Editing a minibinder against a GIY-YIG domain-containing protein

The target, a GIY-YIG domain-containing protein or possibly one domain of it: MSDRSAVFRYLFHERYNSDKAKLADITGFTIRQIDDWLKGNKIPQKKSLDFIAVCSYTPEFKVVAEFYKIDPNKQIRPQLKEMYNGHENRSGIYAFYDSMANLLYIGKAKNLLEETYSAIRRDDEIRFPSGIKNSKTKRFELIKYISAYDVKSFNFWDYPKHVESLLLRISKPPLNKQIGTLESAIPAESE

The starting design, a 65-residue minibinder: MEKQLLKDFKKKFGGNPELTKIVRKKLKKFFKKYPNKSRYNSPKFITELIKLIVFLFKLAKFFQS

Predicted complex (target, then binder):
């Protein structure tokens, strides 16, 4: 297995279409390191090959919808069913935007359709300035666009939870009530 | 922003030096593409940030095996 170099060349050609920039973008390896592997100046570690292979075969992330327009005057669930198109019961992340494309809320889901629906229907009263007596302003009245992402969850990692917590610390959407404390994504040693 | 996210990432996955070096480089490159904080709530930014974070989790998983 000087053959790890042969395996690398195989993966590079067959799975990455011989595109160094693509491989670098997907895996995070530098162009220089990729060149060293291609020329045989260095032999890739098995761990690196396994990672490269996993990145080529098993995406853990799919954009289900980006900025999907929702009509609040129509039934919400049929629209979500159309949007999710086979990803209804998957785990992931969803985001709500208003008519001005302002990010309103980011949520995580173990079941994308049901939890997106529940989050849209949440009856959160919105306070108006100057003491105007509120008719309730519900979330679905503000929400005009939805983005959604199929993010595979592993029991060990709970990817949607940890993706959400990092996103919230950067984006800070106004309808998310708390940012939360960062938790380790590595389980405590118990065995 | 990349410094803050790097700090937050290290809390989730530990401070493995090789992992940290790679993550720092990826975060720096990412935020160089988005120098204007007004874009941080745009749908494109959010999609790309999630994509980056998911990639970093895959990377961290490998450094634990």
């Amino acid at each position: 297995m000087s053959d790890r170099s042969a395996v690398f060349r195989y993966l590079f050609h067959e799975r990455y279409n011989s595109d160094k920039a693509k491989l670098a973008d997907i895996t995070g390896f530098t162009i220089r390191q990729i060149d060293d592997w291609l020329k045989g100046n260095k032999i890739p570690q098995k761990k690196s090959l396994d990672f490269i292979a996993v990145c080529s075969y098993t995406p853990e992330f799919k954009v289900v919808a980006e900025f999907y327009k929702i009509d609040p005057n129509k039934q919400i669930r049929p629209q979500l069913k159309e949007m999710y198109n086979g990803h209804e019961n998957r785990s992931g992340i969803y985001a709500f935007y208003d008519s001005m494309a302002n990010l309103l809320y980011i949520g995580k889901a173990k079941n994308l359709l049901e939890e997106t629906y529940s989050a849209i229907r949440r009856d959160d009263e919105i306070r108006f300035p100057s003491g105007i007596k509120n008719s309730k302003t519900k979330r679905f009245e503000l929400i005009k666009y939805i983005s959604a992402y199929d993010v595979k969850s592993f029991n060990f990692w709970d990817y949607p939870k940890h993706v959400e917590s990092l996103l919230l610390r950067i984006s800070k959407p106004p309808l998310n009530k708390q940012i939360g404390t960062l938790e380790s994504a590595i389980p405590a040693e118990s065995e | 922003m990349e410094k803050q996210l790097l700090k937050d990432f290290k809390k989730k996955f530990g401070g493995n030096p090789e992992l940290t070096k790679i993550v720092r480089k990826k975060l720096k490159k990412f935020f160089k593409k988005y120098p204007n904080k007004s874009r941080y709530n745009s749908p494109k930014f959010i999609t790309e940030l999630i994509k980056l974070i998911v990639f970093l989790f895959k990377l961290a998983k490998f450094f634990q095996s």

The site is largely hydrophobic. A target helix presents His162, Val163, Leu166, Leu167 and Ile170, neighbouring strands add Glu66 and Tyr149, and loops supply Phe61 and Trp157. The binder lays its third helix across this surface, while its first helix reaches the target stretch from Leu182 to Ala185.

All structures and binding outcomes here come from computation, and none has been measured in the lab. Each candidate is made from, and compared with, the best design so far, called the parent sequence.

1. With p.Lys12Tyr and p.Phe62Ile, the binder ends up binding worse in the prediction. In the binder's first helix, Lys12 hydrogen-bonds to target His162, Ser165 and the Glu183 backbone. Tyrosine touches more of the target but keeps only the His162 bond of these. In the third helix, Ile62 retains target Val54 and gives up Asp50 and Phe51. Either loss could matter, and both edits are dropped.

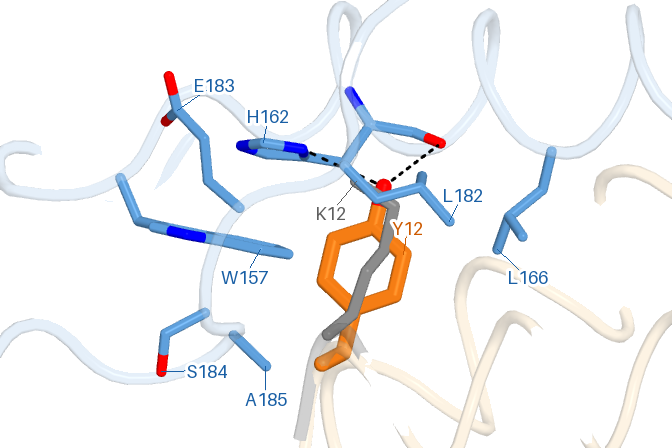
The edit p.Lys12Tyr near target Trp157, His162, Leu166 and Leu182 to Ala185, with the old side chain gray, the new one orange and target residues blue. Each close-up shows one of several predicted models, with close polar atoms joined by dashes; the description keeps to bonds found in a majority of the models.

2. With p.Phe57Leu and p.Phe62Ile in place, the binder is expected to bind about the same. At position 57 in the third helix, leucine keeps target Tyr159 and His162 but no longer reaches Val163 or Leu166. Ile62 again touches only Val54. Neither edit is kept, though the tolerance of Ile62 here points to Tyr12 as the likelier problem in candidate 1.

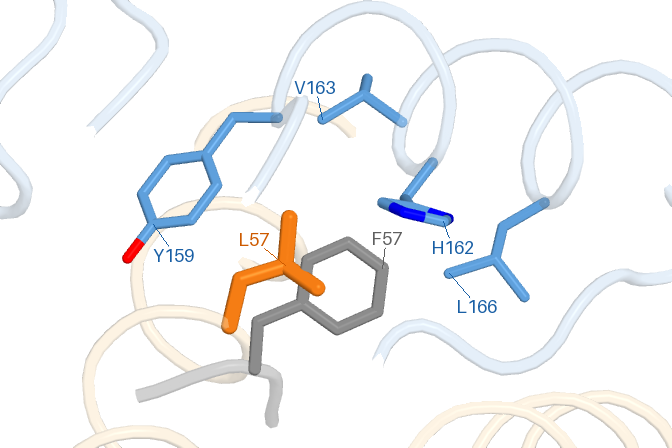
The edit p.Phe57Leu beside target Tyr159, His162, Val163 and Leu166.

3. According to the prediction, the p.Pro43Ala variant binds much like the parent sequence. Proline, early in the binder's third helix, rests against target Phe67 and Tyr97, which alanine only grazes. That contact appears to contribute little, and the parent sequence stands.

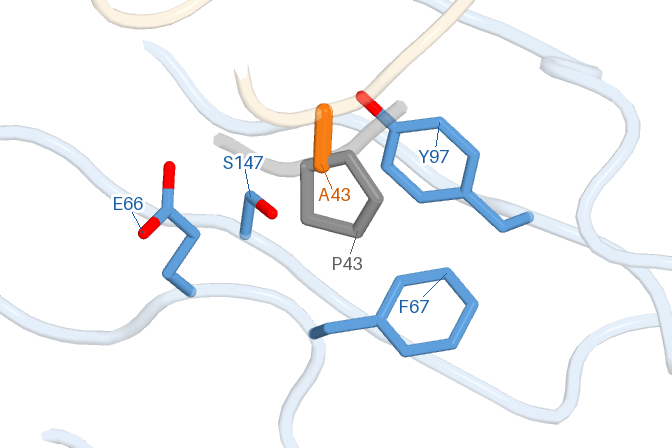
The edit p.Pro43Ala beside target Glu66, Phe67, Tyr97 and Ser147.

4. Predicted binding deteriorates after p.Leu49Tyr. The binder's Leu49 sits in the third helix against target Leu167 and Ile170. Tyrosine adds Leu166, but the binder's Lys12 loses both that same residue and its bond to target Ser165. The larger ring may crowd the space between the binder's helices. Leucine stays.

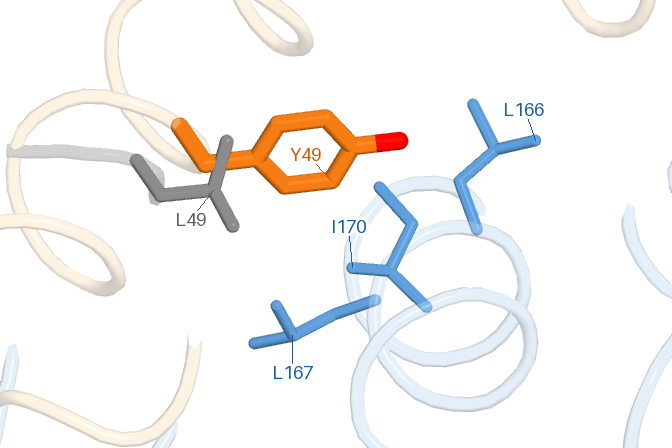
The edit p.Leu49Tyr beside target Leu166, Leu167 and Ile170.

5. Together, p.Thr47Tyr and p.Gln64Glu sharply weaken modelled binding. The small hydroxyl-bearing Thr47 of the binder hydrogen-bonds to target Glu66 and Tyr149, whereas tyrosine lies against Phe61 and Val63 and makes neither bond. Near the binder's end, Glu64 loses glutamine's contact with target Ile186. Binder Lys12 also lets go of Ser165 and Leu166. The missing threonine bonds are a plausible cause, but the edits are not separated, and both are discarded.

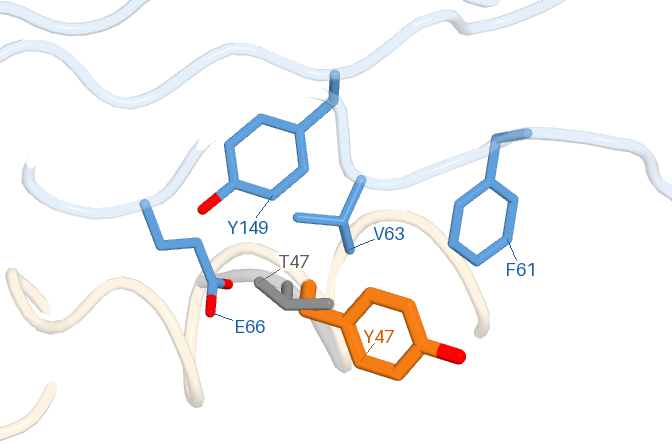
The edit p.Thr47Tyr beside target Phe61, Val63, Glu66 and Tyr149.

6. As for p.Ile50Trp, the binder ends up with far worse predicted binding. Isoleucine in the middle of the third helix nestles among target Phe61, Tyr149 and Leu167. With tryptophan, the binder cannot be placed reliably, so there are no new contacts to read. The pocket is probably too tight for a double ring, and Ile50 remains.

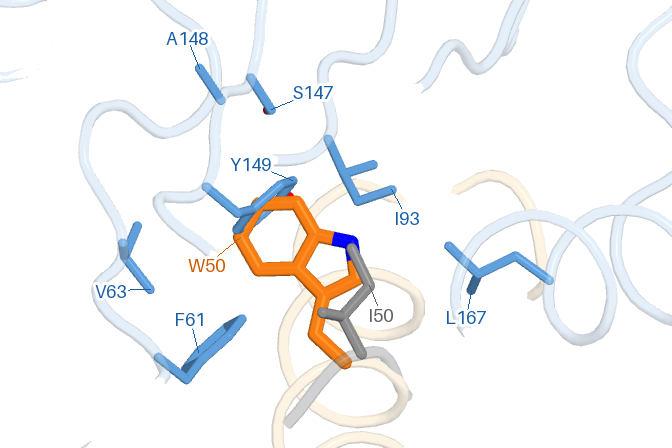
The edit p.Ile50Trp, overlaid on the parent sequence's pose, among target Phe61, Val63, Ile93, Tyr149 and Leu167.

7. With p.Phe55Gln in place, the binder plausibly binds the same, going by the model. This third-helix phenylalanine has no lasting contact with the target, while glutamine finds a hydrogen bond to the target's Asp25 backbone. Such a peripheral bond may do little more than replace one to water. The edit is not adopted.

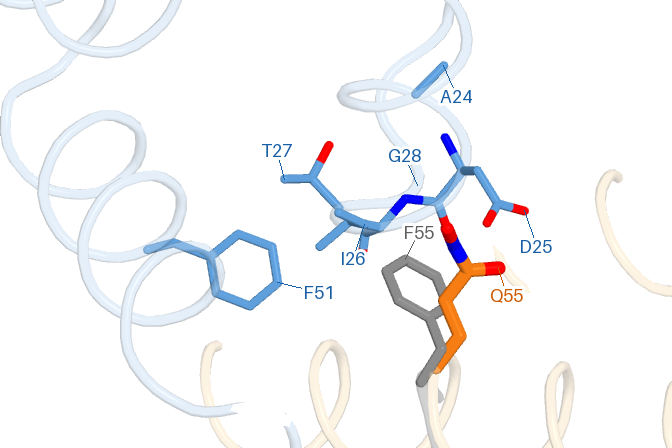
The edit p.Phe55Gln near target Ala24 to Gly28 and Phe51.

8. The prediction has the p.Lys29Phe variant binding about as well as the parent sequence. Lys29, in the binder's second helix, forms a salt bridge with target Asp25, and phenylalanine makes no stable contact in its place. The bridge seems dispensable, as exposed charge pairs often are. Nothing is carried forward.

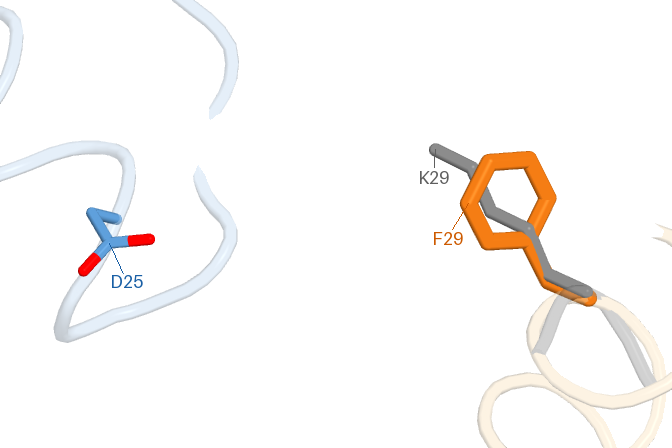
The edit p.Lys29Phe near target Asp25.

9. Computed binding remains comparable after p.Lys25Glu and p.Phe62Leu. The binder's position 25, in the second helix, stays clear of the target with either charge. Leu62 keeps target Asp50 and Phe51 while losing Val54. Taken with candidate 2, this suggests that position 62 can manage without a ring. The parent sequence is unchanged.

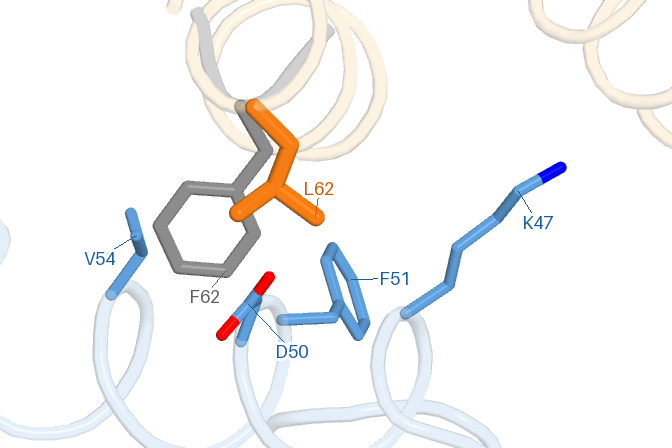
The edit p.Phe62Leu beside target Lys47, Asp50, Phe51 and Val54.

10. The pair p.Phe45Ile and p.Lys61Leu weakens predicted binding. Both lie in the binder's third helix. Ile45 loses the contact phenylalanine makes with target Ile170, and Leu61 merely brushes Phe154 and Tyr159, little more than lysine does. The binder's Lys12 also loses its bonds to target His162 and Ser165. The blame cannot be assigned to one edit, and neither is kept.

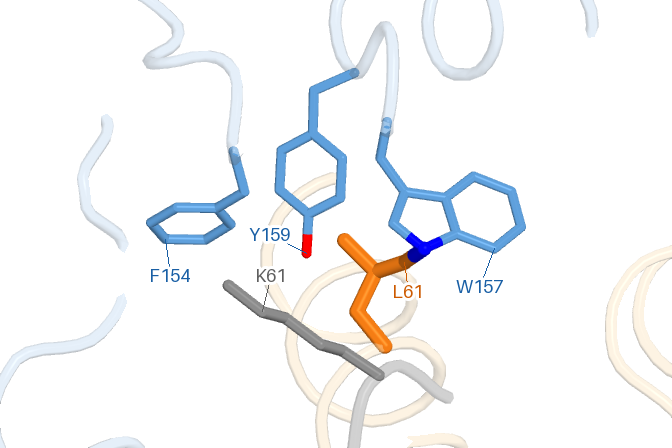
The edit p.Lys61Leu near target Phe154, Trp157 and Tyr159.

11. With p.Lys26Phe and p.Thr47Ile, the binder ends up binding far worse in the model. In the parent sequence, second-helix Lys26 hydrogen-bonds to the target's Asp25 backbone, and Thr47 to Glu66 and Tyr149. Neither new side chain can make such bonds, and no trustworthy arrangement of the complex emerges. Both edits are dropped. Thr47 has now been replaced in two large declines, suggesting that it matters, though each involves another edit.

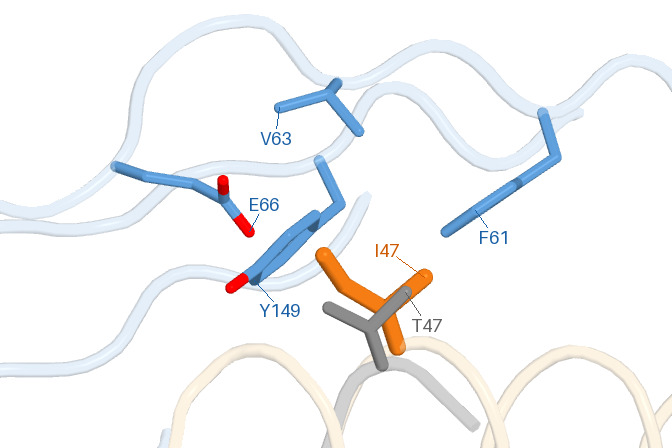
The edit p.Thr47Ile beside target Phe61, Val63, Glu66 and Tyr149.

12. With p.Glu2Leu in place, the binder is expected to bind worse. Neither residue at this first-helix position holds on to the target. Elsewhere, binder Lys12 slips off target Leu166 and binder Tyr40 meets Ile170, but the contacts offer no clear explanation. Glu2 stays.

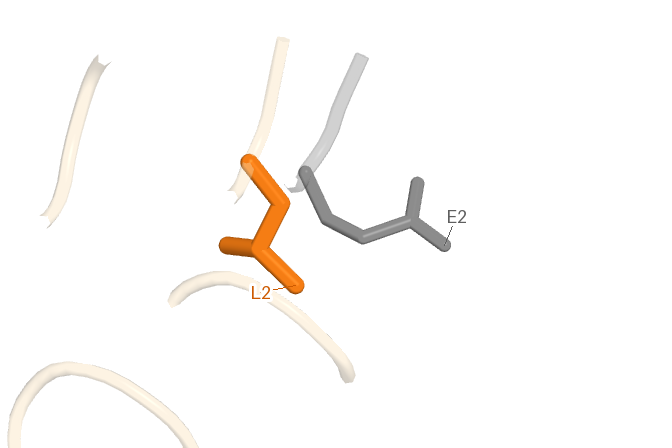
The edit p.Glu2Leu, with no target residue near enough to show.

13. According to the prediction, the p.Ile50Met variant binds far worse than the parent sequence. Methionine keeps target Phe61, Tyr149 and Leu167 and also reaches Ile93 and Val163. However, binder Lys12 loses target Ser165 and Leu166, and binder Ile46 loses Leu103. As with tryptophan, the inference is that a side chain longer than isoleucine seats the helix poorly, however much it touches. The edit is discarded.

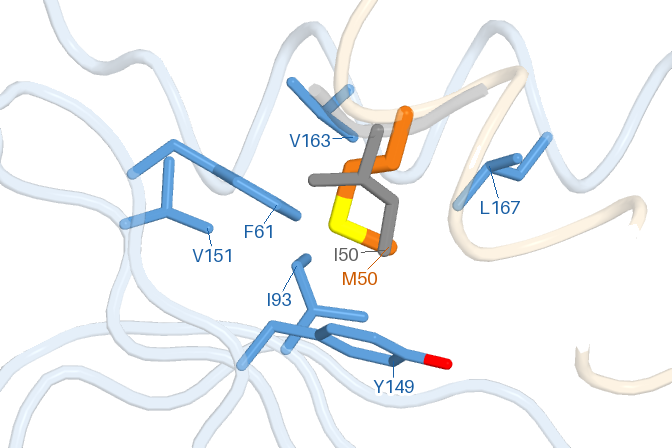
The edit p.Ile50Met among target Phe61, Ile93, Tyr149, Val151, Val163 and Leu167.

14. Modelled binding remains comparable after p.Phe63Trp. Near the end of the binder's third helix, phenylalanine just skims target Lys47, and the larger tryptophan settles against it. Covering a flexible lysine at the rim apparently adds little, so the parent sequence stands.

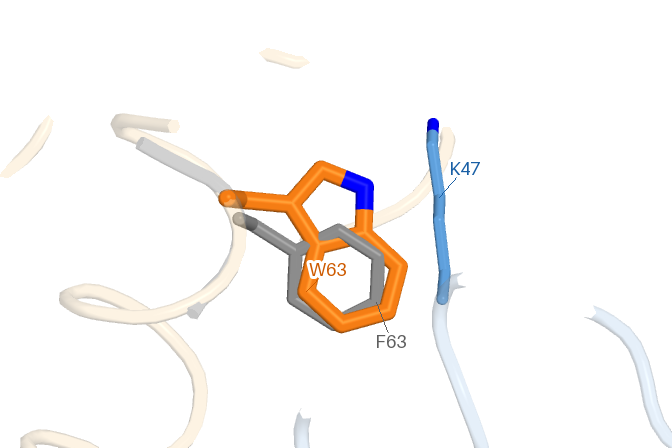
The edit p.Phe63Trp beside target Lys47.

15. Combining p.Met1Ala and p.Leu49Phe weakens predicted binding. Alanine at the binder's tip gives up most of methionine's contact with target Ile170. Phe49 spreads onto target Leu166 as Tyr49 does, and binder Lys12 again loses Leu166 and Ser165. The repeat suggests that ring bulk, more than tyrosine's hydroxyl, is the trouble at position 49, although Ala1 may contribute here. Neither edit is kept.

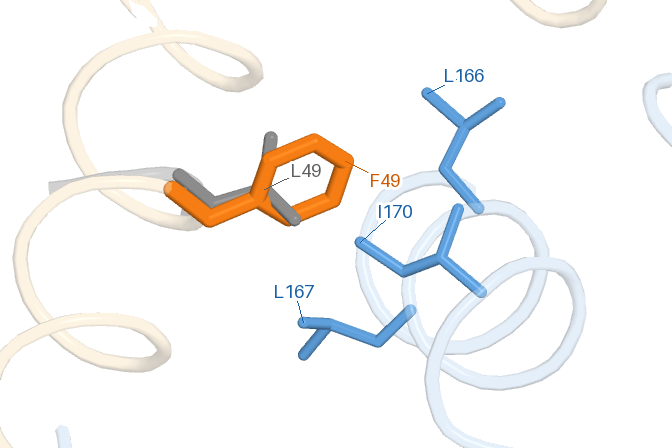
The edit p.Leu49Phe beside target Leu166, Leu167 and Ile170.

16. With p.Lys58Arg and p.Lys61Glu, the binder ends up binding better in the prediction. Both lysines, late in the third helix, make only glancing contacts. Arg58 lies against target Tyr57 and Pro59, while Glu61 meets Phe154 and Asn155 and hydrogen-bonds to Tyr159 and the Asn155 backbone. A carboxylate can accept hydrogen bonds where lysine and leucine cannot, which may suit this loop. The credit belongs to the pair, and both edits enter the parent sequence.

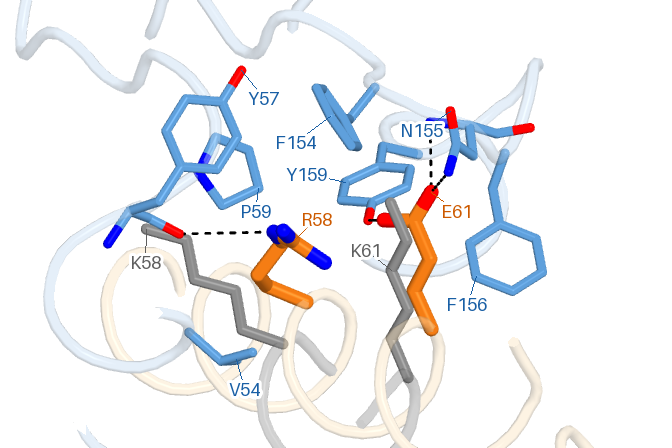
The edits p.Lys58Arg and p.Lys61Glu near target Tyr57, Pro59, Phe154, Asn155 and Tyr159.

17. With p.Phe57Met added, the binder is predicted to bind better than the new parent sequence. Methionine keeps target Tyr159 and His162, trades Leu166 for Trp157, and its backbone hydrogen-bonds to Tyr159. Binder Phe13 also gains target His162 and Ala185. A long, flexible side chain may fit among these rings better than phenylalanine, reaching Trp157 where leucine does not, though leucine was tried in a different background. The edit is kept.

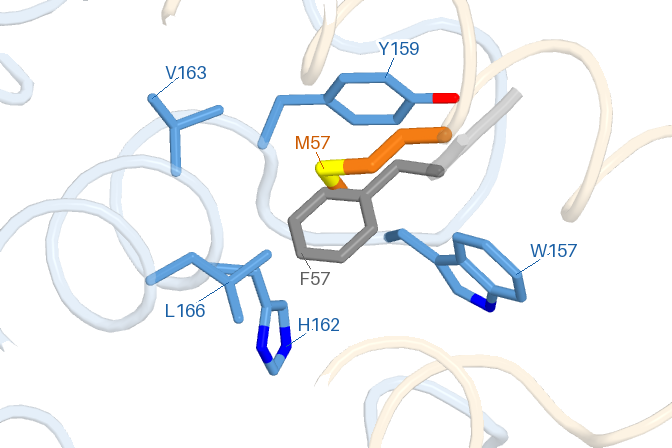
The edit p.Phe57Met beside target Trp157, Tyr159, His162, Val163 and Leu166.

The best design overall carries p.Phe57Met, p.Lys58Arg and p.Lys61Glu. It is predicted to bind far better than the starting design, with a confidently modelled interface.

Its sequence: MEKQLLKDFKKKFGGNPELTKIVRKKLKKFFKKYPNKSRYNSPKFITELIKLIVFLMRLAEFFQS

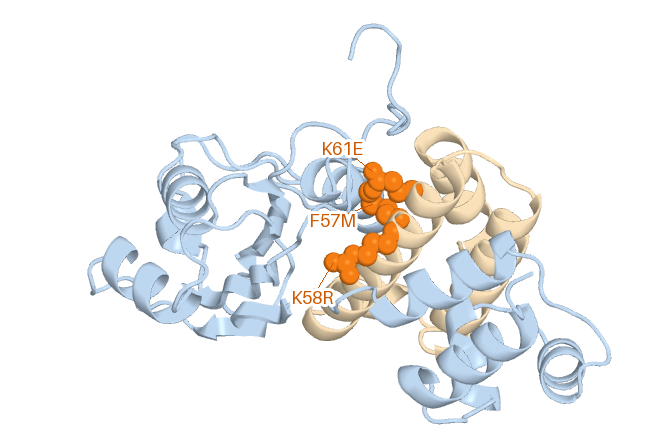
The final complex, with the target pale blue, the binder pale orange and the side chains that differ from the start as orange spheres.

For this target, the predictions favor a compact aliphatic core on the binder's third helix: Ile50 in the pocket formed by target Phe61, Tyr149 and Leu167, and Leu49 against target Leu167 and Ile170. They also appear to favor keeping the binder's polar anchors, Thr47 for target Glu66 and Tyr149, and Lys12 for target His162 and Ser165, though neither is edited alone. Lys12 loses its Ser165 bond in many of the weaker candidates.

The predicted gains come near the target's aromatic stretch from Phe154 to Tyr159, with a flexible methionine at binder position 57 and, as a pair, arginine at 58 and a hydrogen-bond-accepting glutamate at 61. The edits tried at binder positions 29, 43, 55 and 63 make little difference, and 62 seems to tolerate smaller hydrophobic residues. The predictions argue against rings at 49, longer or bulkier side chains at 50, leucine at 2, and probably any replacement for Thr47 that gives up its hydrogen bonds.